# Shaping a minibinder for an Actinomyces inositol monophosphatase family protein

Target sequence: MSAGGGSVTPEPSDGPTSSACLEELLACGVAAVRQAAAFALNPGEELRVEAKAHRNDLVTQVDRGVEERIAGHLEATGVPIHGEEAHRVEDFETYRGRAWVLDPIDGTLNYVATHRDWAISLALVDDGAPTVAVLADPVADRLYTAIRGRGAWVQP

Starting binder, 90 residues: QNLQKILVRAFREAFRRNKGGGSSRAEFFSRVFRAASASDDGDHINFKELKKEVLKEIEEIPEDDEELKKEAEKSLRTLFIFLQVFLSRR

Folding the sequences together gives this model.
Amino acid sequence: MSAGGGSVTPEPSDGPTSSACLEELLACGVAAVRQAAAFALNPGEELRVEAKAHRNDLVTQVDRGVEERIAGHLEATGVPIHGEEAHRVEDFETYRGRAWVLDPIDGTLNYVATHRDWAISLALVDDGAPTVAVLADPVADRLYTAIRGRGAWVQP
Amino acid sequence: QNLQKILVRAFREAFRRNKGGGSSRAEFFSRVFRAASASDDGDHINFKELKKEVLKEIEEIPEDDEELKKEAEKSLRTLFIFLQVFLSRR
């Protein structure tokens, strides 16, 4: 028998309805997307060598690397991630709760062919209702963000 | 002024560019951002009809272009989530 305290300390963050919570989650999403964007812009010498041989293999590995980086960053939020590679929310169509929805590289054909006009897309969904959006266009150095009911912004 | 028409056209151009040119996704993102920033009527978008129109545009992608079709279908969920947040305000 472990000796435990009598009551659970209330969490200071309340949950999905707080505007402050959405701003904190947006900040986490922005940080996650920015560091993943840096990887996608410059995925490293080993991956560039593979791209010369097999271009589709590069985009698959970049997708995985972006997803893993964002998932790792967002792990501290305690909110599960519904991505495209290794991270899935079971029965997502009927899922009740919060989830991040991630498209690691939107525009993979452009990523391979022109190296521009692709994006990283991250959103927060709460009981099926989208509440936070982060869209990065890393080549243009643009970040589009929004919070439901609060507005939409663009950043350099 | 017809926001749904603008969004459908931007969506079409984003997915038709693949092999012979066309509008870039940067122009699509710019149009979505301008719509979200300028519109007080975001809640008046009929997202059910918009999704139906966008699905028709995806069906126009040749079946033998499996990579573009897969990419377009993959992007549909994410882009509609962005539209719902970007166009939804109070």
């Amino acid at each position: 028998m472990s000796a435990g305290g009598g009551s659970v300390t209330p969490e200071p963050s309340d949950g999905p309805t707080s505007s402050a919570c959405l701003e904190e989650l947006l900040a986490c999403g922005v940080a996650a997307v920015r560091q993943a964007a840096a990887f996608a812009l410059n995925p490293g010498e080993e991956l560039r060598v593979e791209a010369k041989a097999h271009r589709n293999d590069l985009v698959t590995q970049v997708d995985r690397g972006v997803e893993e980086r964002i998932a790792g960053h967002l792990e501290a939020t305690g909110v599960p991630i519904h991505g495209e590679e290794a991270h899935r929310v079971e029965d997502f169509e009927t899922y009740r709760g919060r989830a991040w929805v991630l498209d690691p590289i939107d525009g993979t054909l452009n990523y391979v062919a022109t190296h521009r006009d692709w994006a990283i897309s991250l959103a927060l969904v709460d009981d099926g209702a989208p509440t936070v959006a982060v869209l990065a266009d890393p080549v243009a150095d643009r970040l589009y963000t929004a919070i439901r009911g609060r507005g939409a912004w663009v950043q350099p | 002024q017809n926001l749904q028409k603008i969004l459908v056209r931007a969506f079409r151009e984003a997915f038709r560019r693949n092999k012979g040119g066309g509008s870039s996704r940067a122009e699509f993102f710019s149009r979505v951002f301008r719509a979200a920033s300028a519109s007080d009527d975001g809640d008046h978008i009929n997202f059910k009809e918009l999704k139906k129109e966008v699905l028709k545009e995806i069906e126009e992608i040749p079946e033998d272009d499996e990579e573009l079709k897969k990419e377009a279908e993959k992007s549909l969920r994410t882009l509609f989530i962005f539209l719902q947040v970007f166009l939804s305000r109070r």

The site on this inositol monophosphatase family protein has two parts. A polar region includes target D103, D106, the G107–L109 backbone and D117. Beside it, target strands present a largely hydrophobic surface around P130, A133, L135 and Y144. The binder approaches with helices 2 and 4.

All structures and binding outcomes here are computed by a model rather than measured. Each design is compared with the reference, the best design so far. Residues belong to the binder unless marked as the target's.

## 1. S24K+R25K

Problem: Loop residue S24 grazes target D117, while R25, on helix 2, contacts target G107 and forms a salt bridge with target D106. Suppose both become lysine. Is predicted binding poorer?

Solution: Yes, poorer. K25 keeps the salt bridge but leaves target G107. E71 and S75 also lose hydrogen bonds, which may contribute.

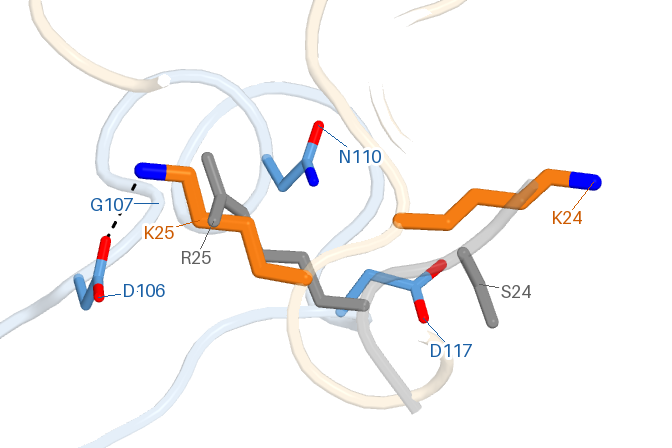
S24K+R25K near target D106 and D117, with old side chains gray, new ones orange and target residues blue. Here and below, any dashes link polar atoms that lie close in one sampled model; the discussion ignores those that don't recur across predictions.

## 2. A26M+F86M

Problem: A26, on helix 2, hardly reaches target D117 and D137; F86, on helix 4, rests on target A133 and Y144–A146. Can you tell whether two methionines weaken predicted binding?

Solution: They strengthen it, and this becomes the reference. M26 packs against target D117, A119 and D137 and makes a backbone hydrogen bond to D117; M86 meets target A152. Methionine may fill space that alanine leaves empty, but neither substitution is tested alone.

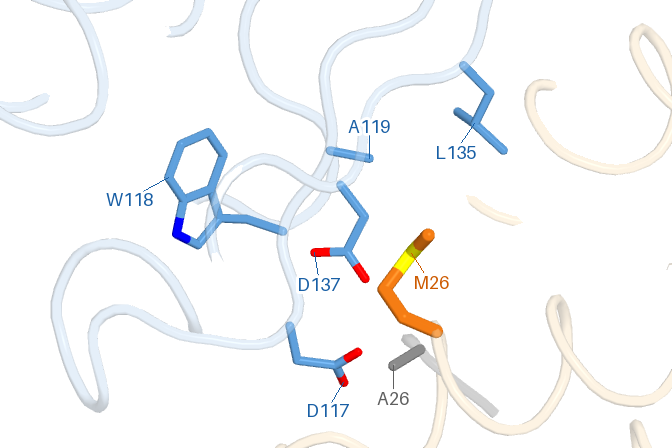
A26M beside target D117, A119 and D137.

## 3. S24E+F29P

Problem: S24 skims target D117, and F29, on helix 2, lies against target L135 and Y144. Is this pair a gain or a loss?

Solution: A large predicted loss, with no reliable placement of the binder. Proline probably disrupts the helix, and glutamate may repel target D117.

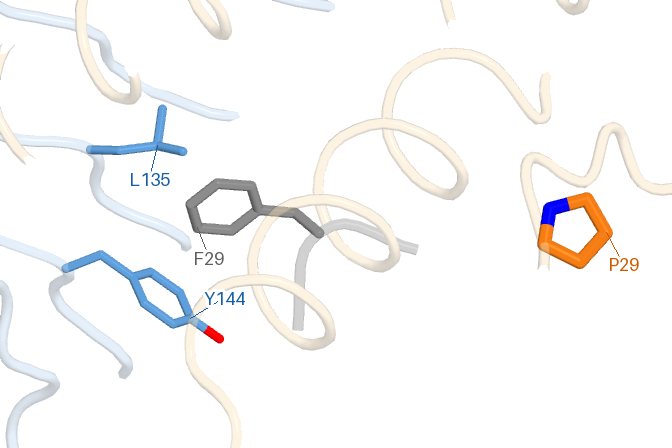
F29P overlaid on the reference pose, near target L135 and Y144.

## 4. R25T+M26Q

Problem: Both original residues hydrogen-bond to target D117, and M26 also contacts target A119 and D137. Any binding benefit from these substitutions?

Solution: None; they are a predicted liability. Both replacements only brush the target, suggesting a lost foothold around its D117.

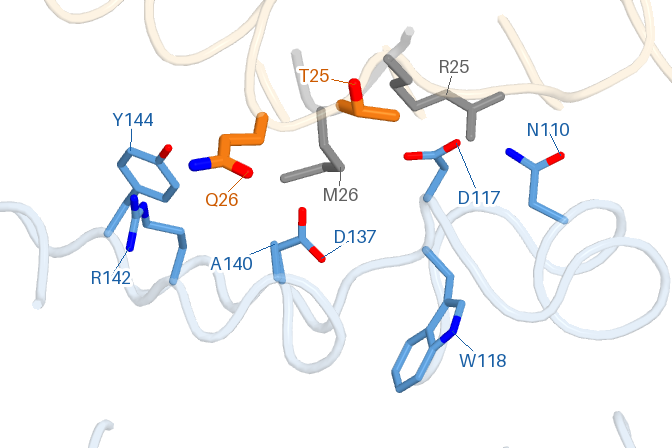
R25T+M26Q near target D117, D137 and R142.

## 5. F29I+E71Q

Problem: F29 touches target L135 and Y144; E71, on helix 4, hydrogen-bonds to the target's G107–L109 backbone. Suppose both substitutions are present. Is the binder poorer?

Solution: Yes, it is predicted to be. I29 retains only target L135, and Q71 loses the backbone bonds. A charged carboxylate plausibly suits those backbone NH groups better than a neutral amide.

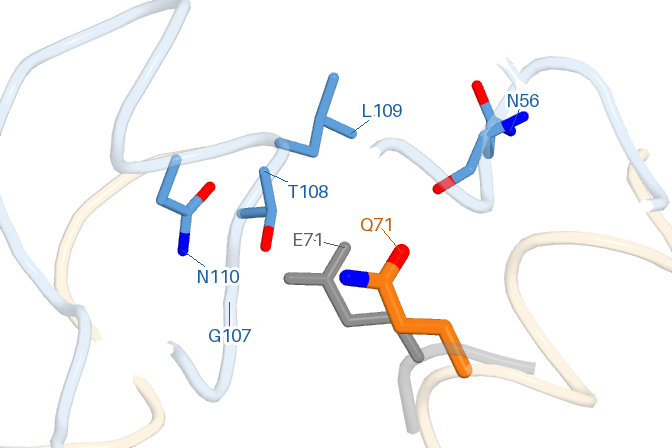
E71Q beside target G107, T108 and L109.

## 6. G21H+S24R

Problem: Both loop residues lightly touch target D117, and G21 also grazes target N110. Might these substitutions weaken binding?

Solution: Predicted binding is about equivalent. H21 finds no steady partner, R24 approaches the like-charged target R116, and R25 and E71 lose hydrogen bonds. The contacts do not explain this tolerance.

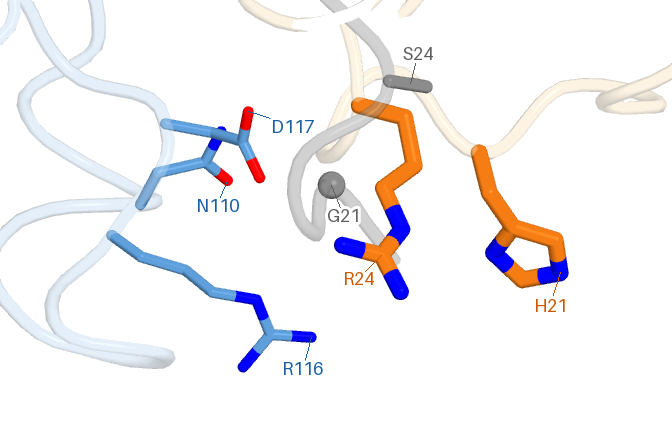
G21H+S24R near target N110, R116 and D117.

## 7. F29M+F33M+E67P+E71H

Problem: On helix 2, F29 meets target L135 and Y144, and F33 covers target Y144 and A152–V154. On helix 4, E67 touches target L109 and E71 holds the target's G107–L109 backbone. Gain or loss?

Solution: A predicted loss. The methionines keep most packing partners and P67 meets target N56, but H71 loses the backbone bonds and M26 loosens. Those losses, or proline straining the helix, may be responsible.

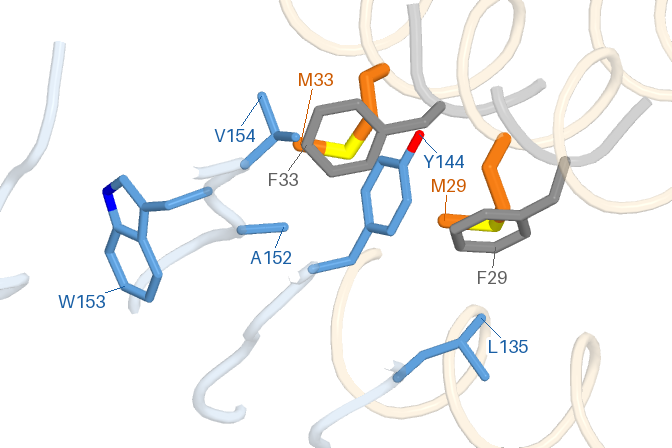
F29M+F33M against target L135, Y144 and A152–V154.

## 8. G22N+M26A+T78N+S88G

Problem: Loop residues G22 and S88 make only glancing contacts. M26 packs against target D117, A119 and D137; T78, on helix 4, hydrogen-bonds to target D103 and D106. Any benefit here?

Solution: No predicted benefit, no harm. N78 keeps both bonding partners, while N22 has no steady contact. New backbone bonds from A26, G88 and R89 to target D137, G149 and R148, respectively, may offset the lost methionine packing.

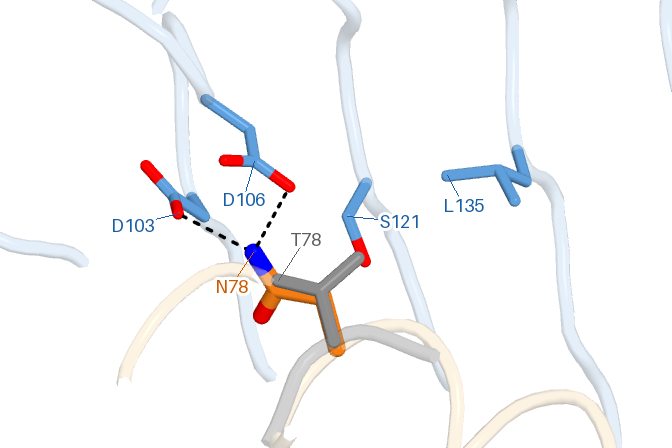
T78N among target D103, D106 and S121.

## 9. S30K+F82L

Problem: S30, on helix 2, grazes target Y144; F82, on helix 4, spans target A133, L135, Y144–A146 and A152. Suppose both are replaced. Does predicted binding suffer?

Solution: Yes. L82 reaches only target A133, and K30 makes little contact. Leucine probably cannot cover this broad surface as the aromatic ring does.

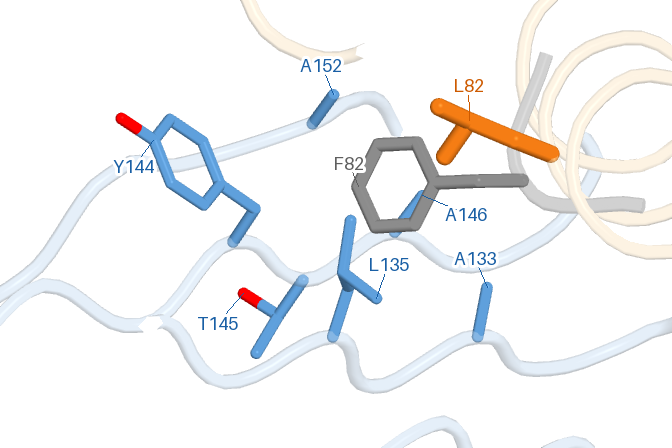
F82L near target A133, L135 and Y144.

## 10. E71F+V85E

Problem: E71 bonds to the target's G107–L109 backbone, and V85, on helix 4, nestles among target P130–A133 and A146–R148. Would you expect this pair to weaken binding?

Solution: Predicted binding is far weaker, and the model cannot confidently dock the binder. Phenylalanine's side chain cannot replace those hydrogen bonds, and burying a charge at position 85 is probably costly.

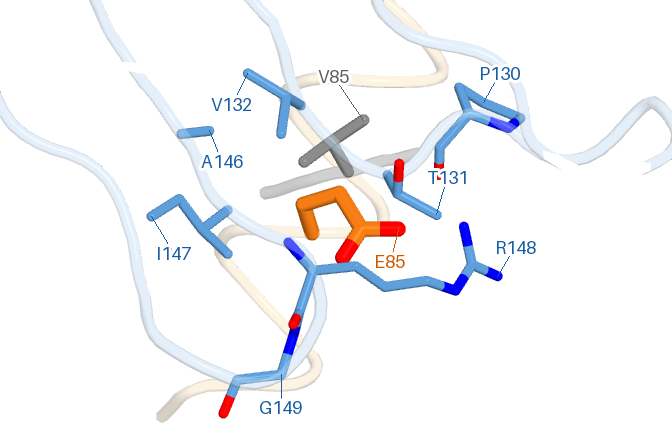
V85E overlaid on the reference pose, near target P130–V132 and A146–G149.

## 11. N18M+S24G+S30E+S75T

Problem: N18, on helix 1, has no steady partner. S24 grazes target D117, S30 grazes target Y144, and S75, on helix 4, hydrogen-bonds to target D106. Gain or loss?

Solution: A predicted gain, and all four enter the reference. G24 makes a backbone hydrogen bond to target D117, against which S23 now packs. The other three substitutions leave their contacts unchanged. Glycine may let the loop settle closer, though its effect is not isolated.

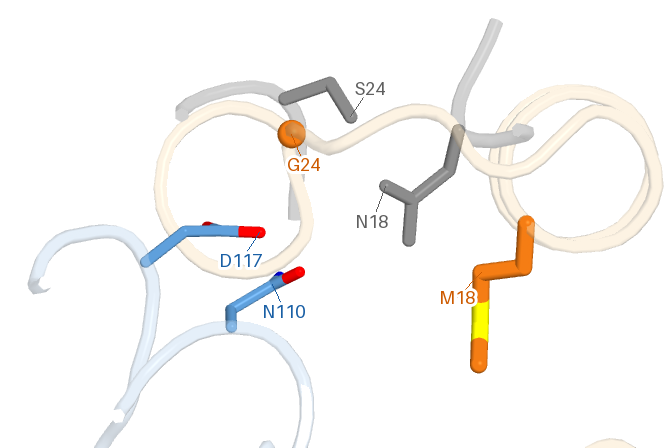
N18M+S24G, with target N110 and D117.

## 12. R25L+F29Y

Problem: R25 now forms salt bridges with target D106 and D117, while F29 rests on target L135 and Y144. Any binding benefit from this pair?

Solution: Yes, a predicted benefit, and both carry forward. L25 packs against target D106 and keeps the backbone bond to target D117. Y29 retains target L135 and hydrogen-bonds to target D106, while E71 and K74 gain bonds to the target backbone. Tyrosine may suit this boundary between hydrophobic and polar surfaces.

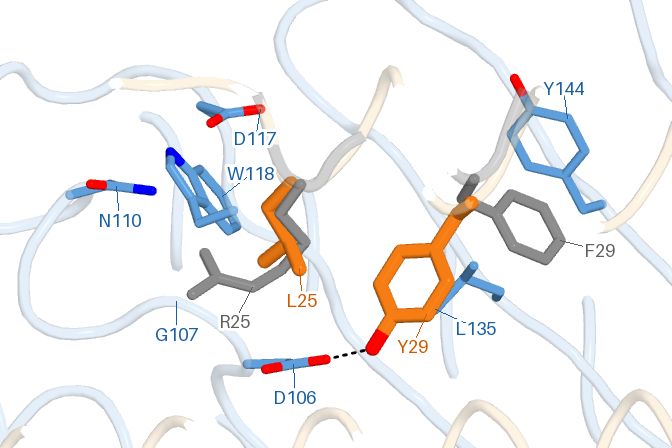
R25L+F29Y beside target D106, D117 and L135.

## 13. Q84R+R89D

Problem: Q84, on helix 4, leans on target P130; loop residue R89 has no steady partner. Suppose both are substituted. Is predicted binding poorer?

Solution: No, about as good as before. R84 keeps target P130 and adds a salt bridge to target E93, perhaps too exposed to matter. D89 stays unengaged.

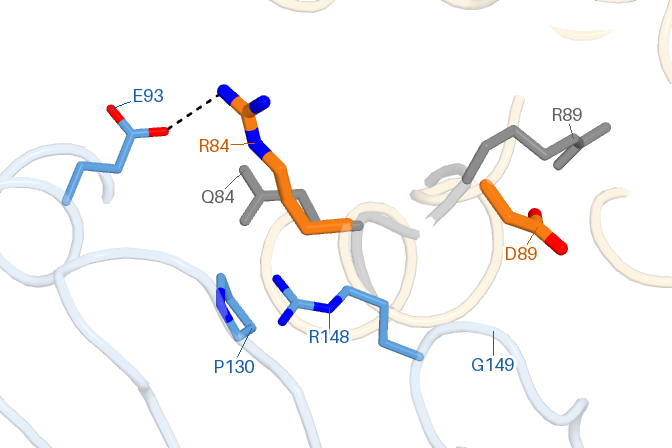
Q84R+R89D, with target E93, P130 and R148.

## 14. G24H+M26R+Q84D+V85I

Problem: G24 bonds to target D117, M26 covers target D117–A119 and D137, and Q84 and V85 adjoin target P130. Can you tell whether this design binds more weakly?

Solution: Yes, it is predicted to. H24 keeps the backbone bond, I85 keeps its pocket, and D84 pairs with target R148. R26, however, gives up methionine's packing partners and approaches the positive target R142, a plausible cause.

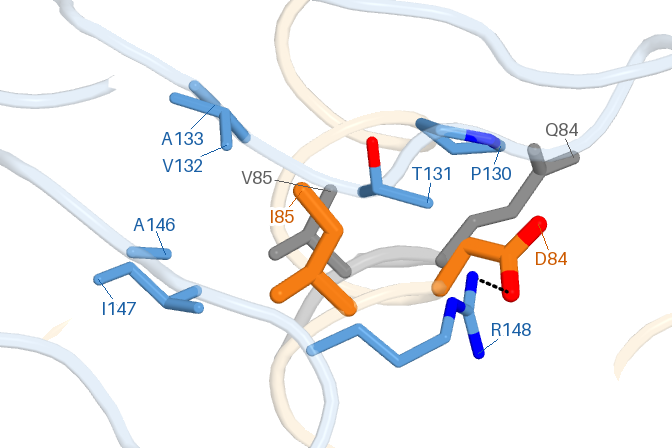
Q84D+V85I among target P130–A133 and A146–R148.

## 15. S23R+G24I+F33V+S88N

Problem: S23 and G24 engage target D117, F33 lies on target Y144 and A152, and S88 hydrogen-bonds to target R148. Gain or loss?

Solution: A large predicted loss. R23 still touches target D117, but I24 and V33 lose steady contact and N88 loses the hydrogen bond. Weakening several separate attachments probably adds up.

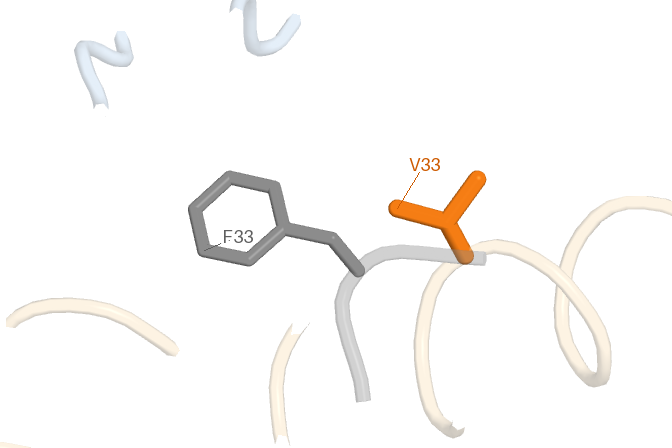
F33V, with the reference binder overlaid on the new pose and no target residue near enough to draw.

## 16. L25F+E30D+E67R+S88T

Problem: L25 packs against target D106, and E30 skims target R142 and Y144. E67 pairs with target R55, and S88 bonds to target R148. Any benefit from replacing them?

Solution: None; it is a predicted liability. D30 gains bonds to target R142 and Y144, but F25 leaves target D106, R67 loses its salt bridge, and T88 keeps only packing. These losses apparently outweigh the gains.

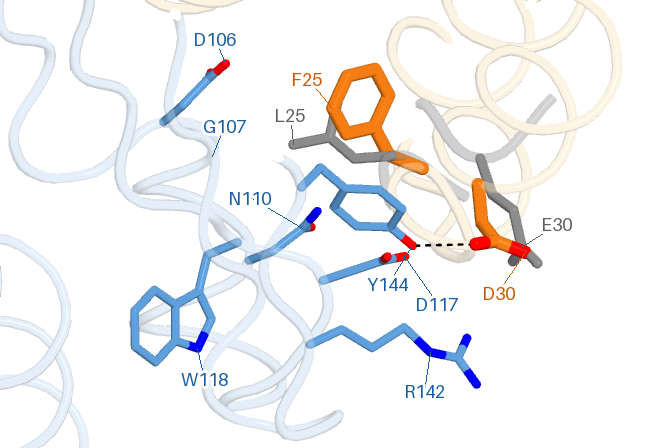
L25F+E30D near target D106, R142 and Y144.

## 17. N2S+S23I+G24S+L25R

Problem: N2, near the chain's start, has no steady contact. S23, G24 and L25 engage target D117, and L25 also touches target D106. Suppose all four change. Is predicted binding poorer?

Solution: Yes, even though R25 restores salt bridges to both target aspartates. S2 stays unengaged, I23 loses contact and S24 loses the backbone bond, suggesting that loop fit matters more here than added charge pairing.

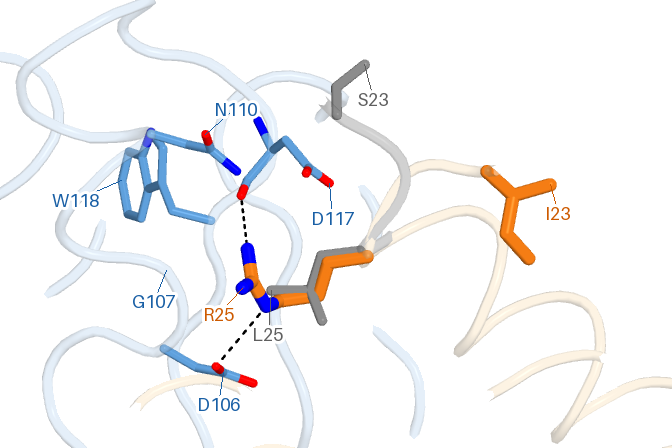
S23I+L25R beside target D106 and D117.

## What this target wants

Design 12 is the overall best, predicted to bind far better than the start. It carries N18M+S24G+R25L+A26M+F29Y+S30E+S75T+F86M.

Final sequence: QNLQKILVRAFREAFRRMKGGGSGLMEFYERVFRAASASDDGDHINFKELKKEVLKEIEEIPEDDEELKKEAEKTLRTLFIFLQVMLSRR

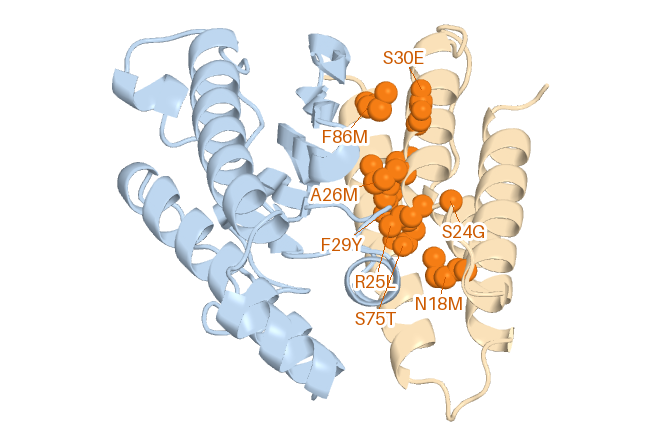
The final complex, with the target pale blue, the binder pale orange and substituted side chains as orange spheres.

Because substitutions come in groups, preferences at single positions are inferences. Around target D106 and D117, the predictions favor a close-fitting backbone with glycine at 24, flexible nonpolar side chains at 25 and 26, and tyrosine at 29. They also favor glutamate at 71 facing the target's G107–L109 backbone, supported by a hydroxyl at 75 and by salt bridges from E67 to target R55 and from K74 and R77 to target E84.

On the target's strands, the predictions favor aromatic rings at binder positions 33 and 82 and a compact hydrophobic residue at 85. They disfavor designs that shrink those rings, put proline in the contacting helices, place charge at 26 or 85, or remove the carboxylate at 71. Extra salt bridges at the rim show no sign of making up for lost packing and backbone hydrogen bonds.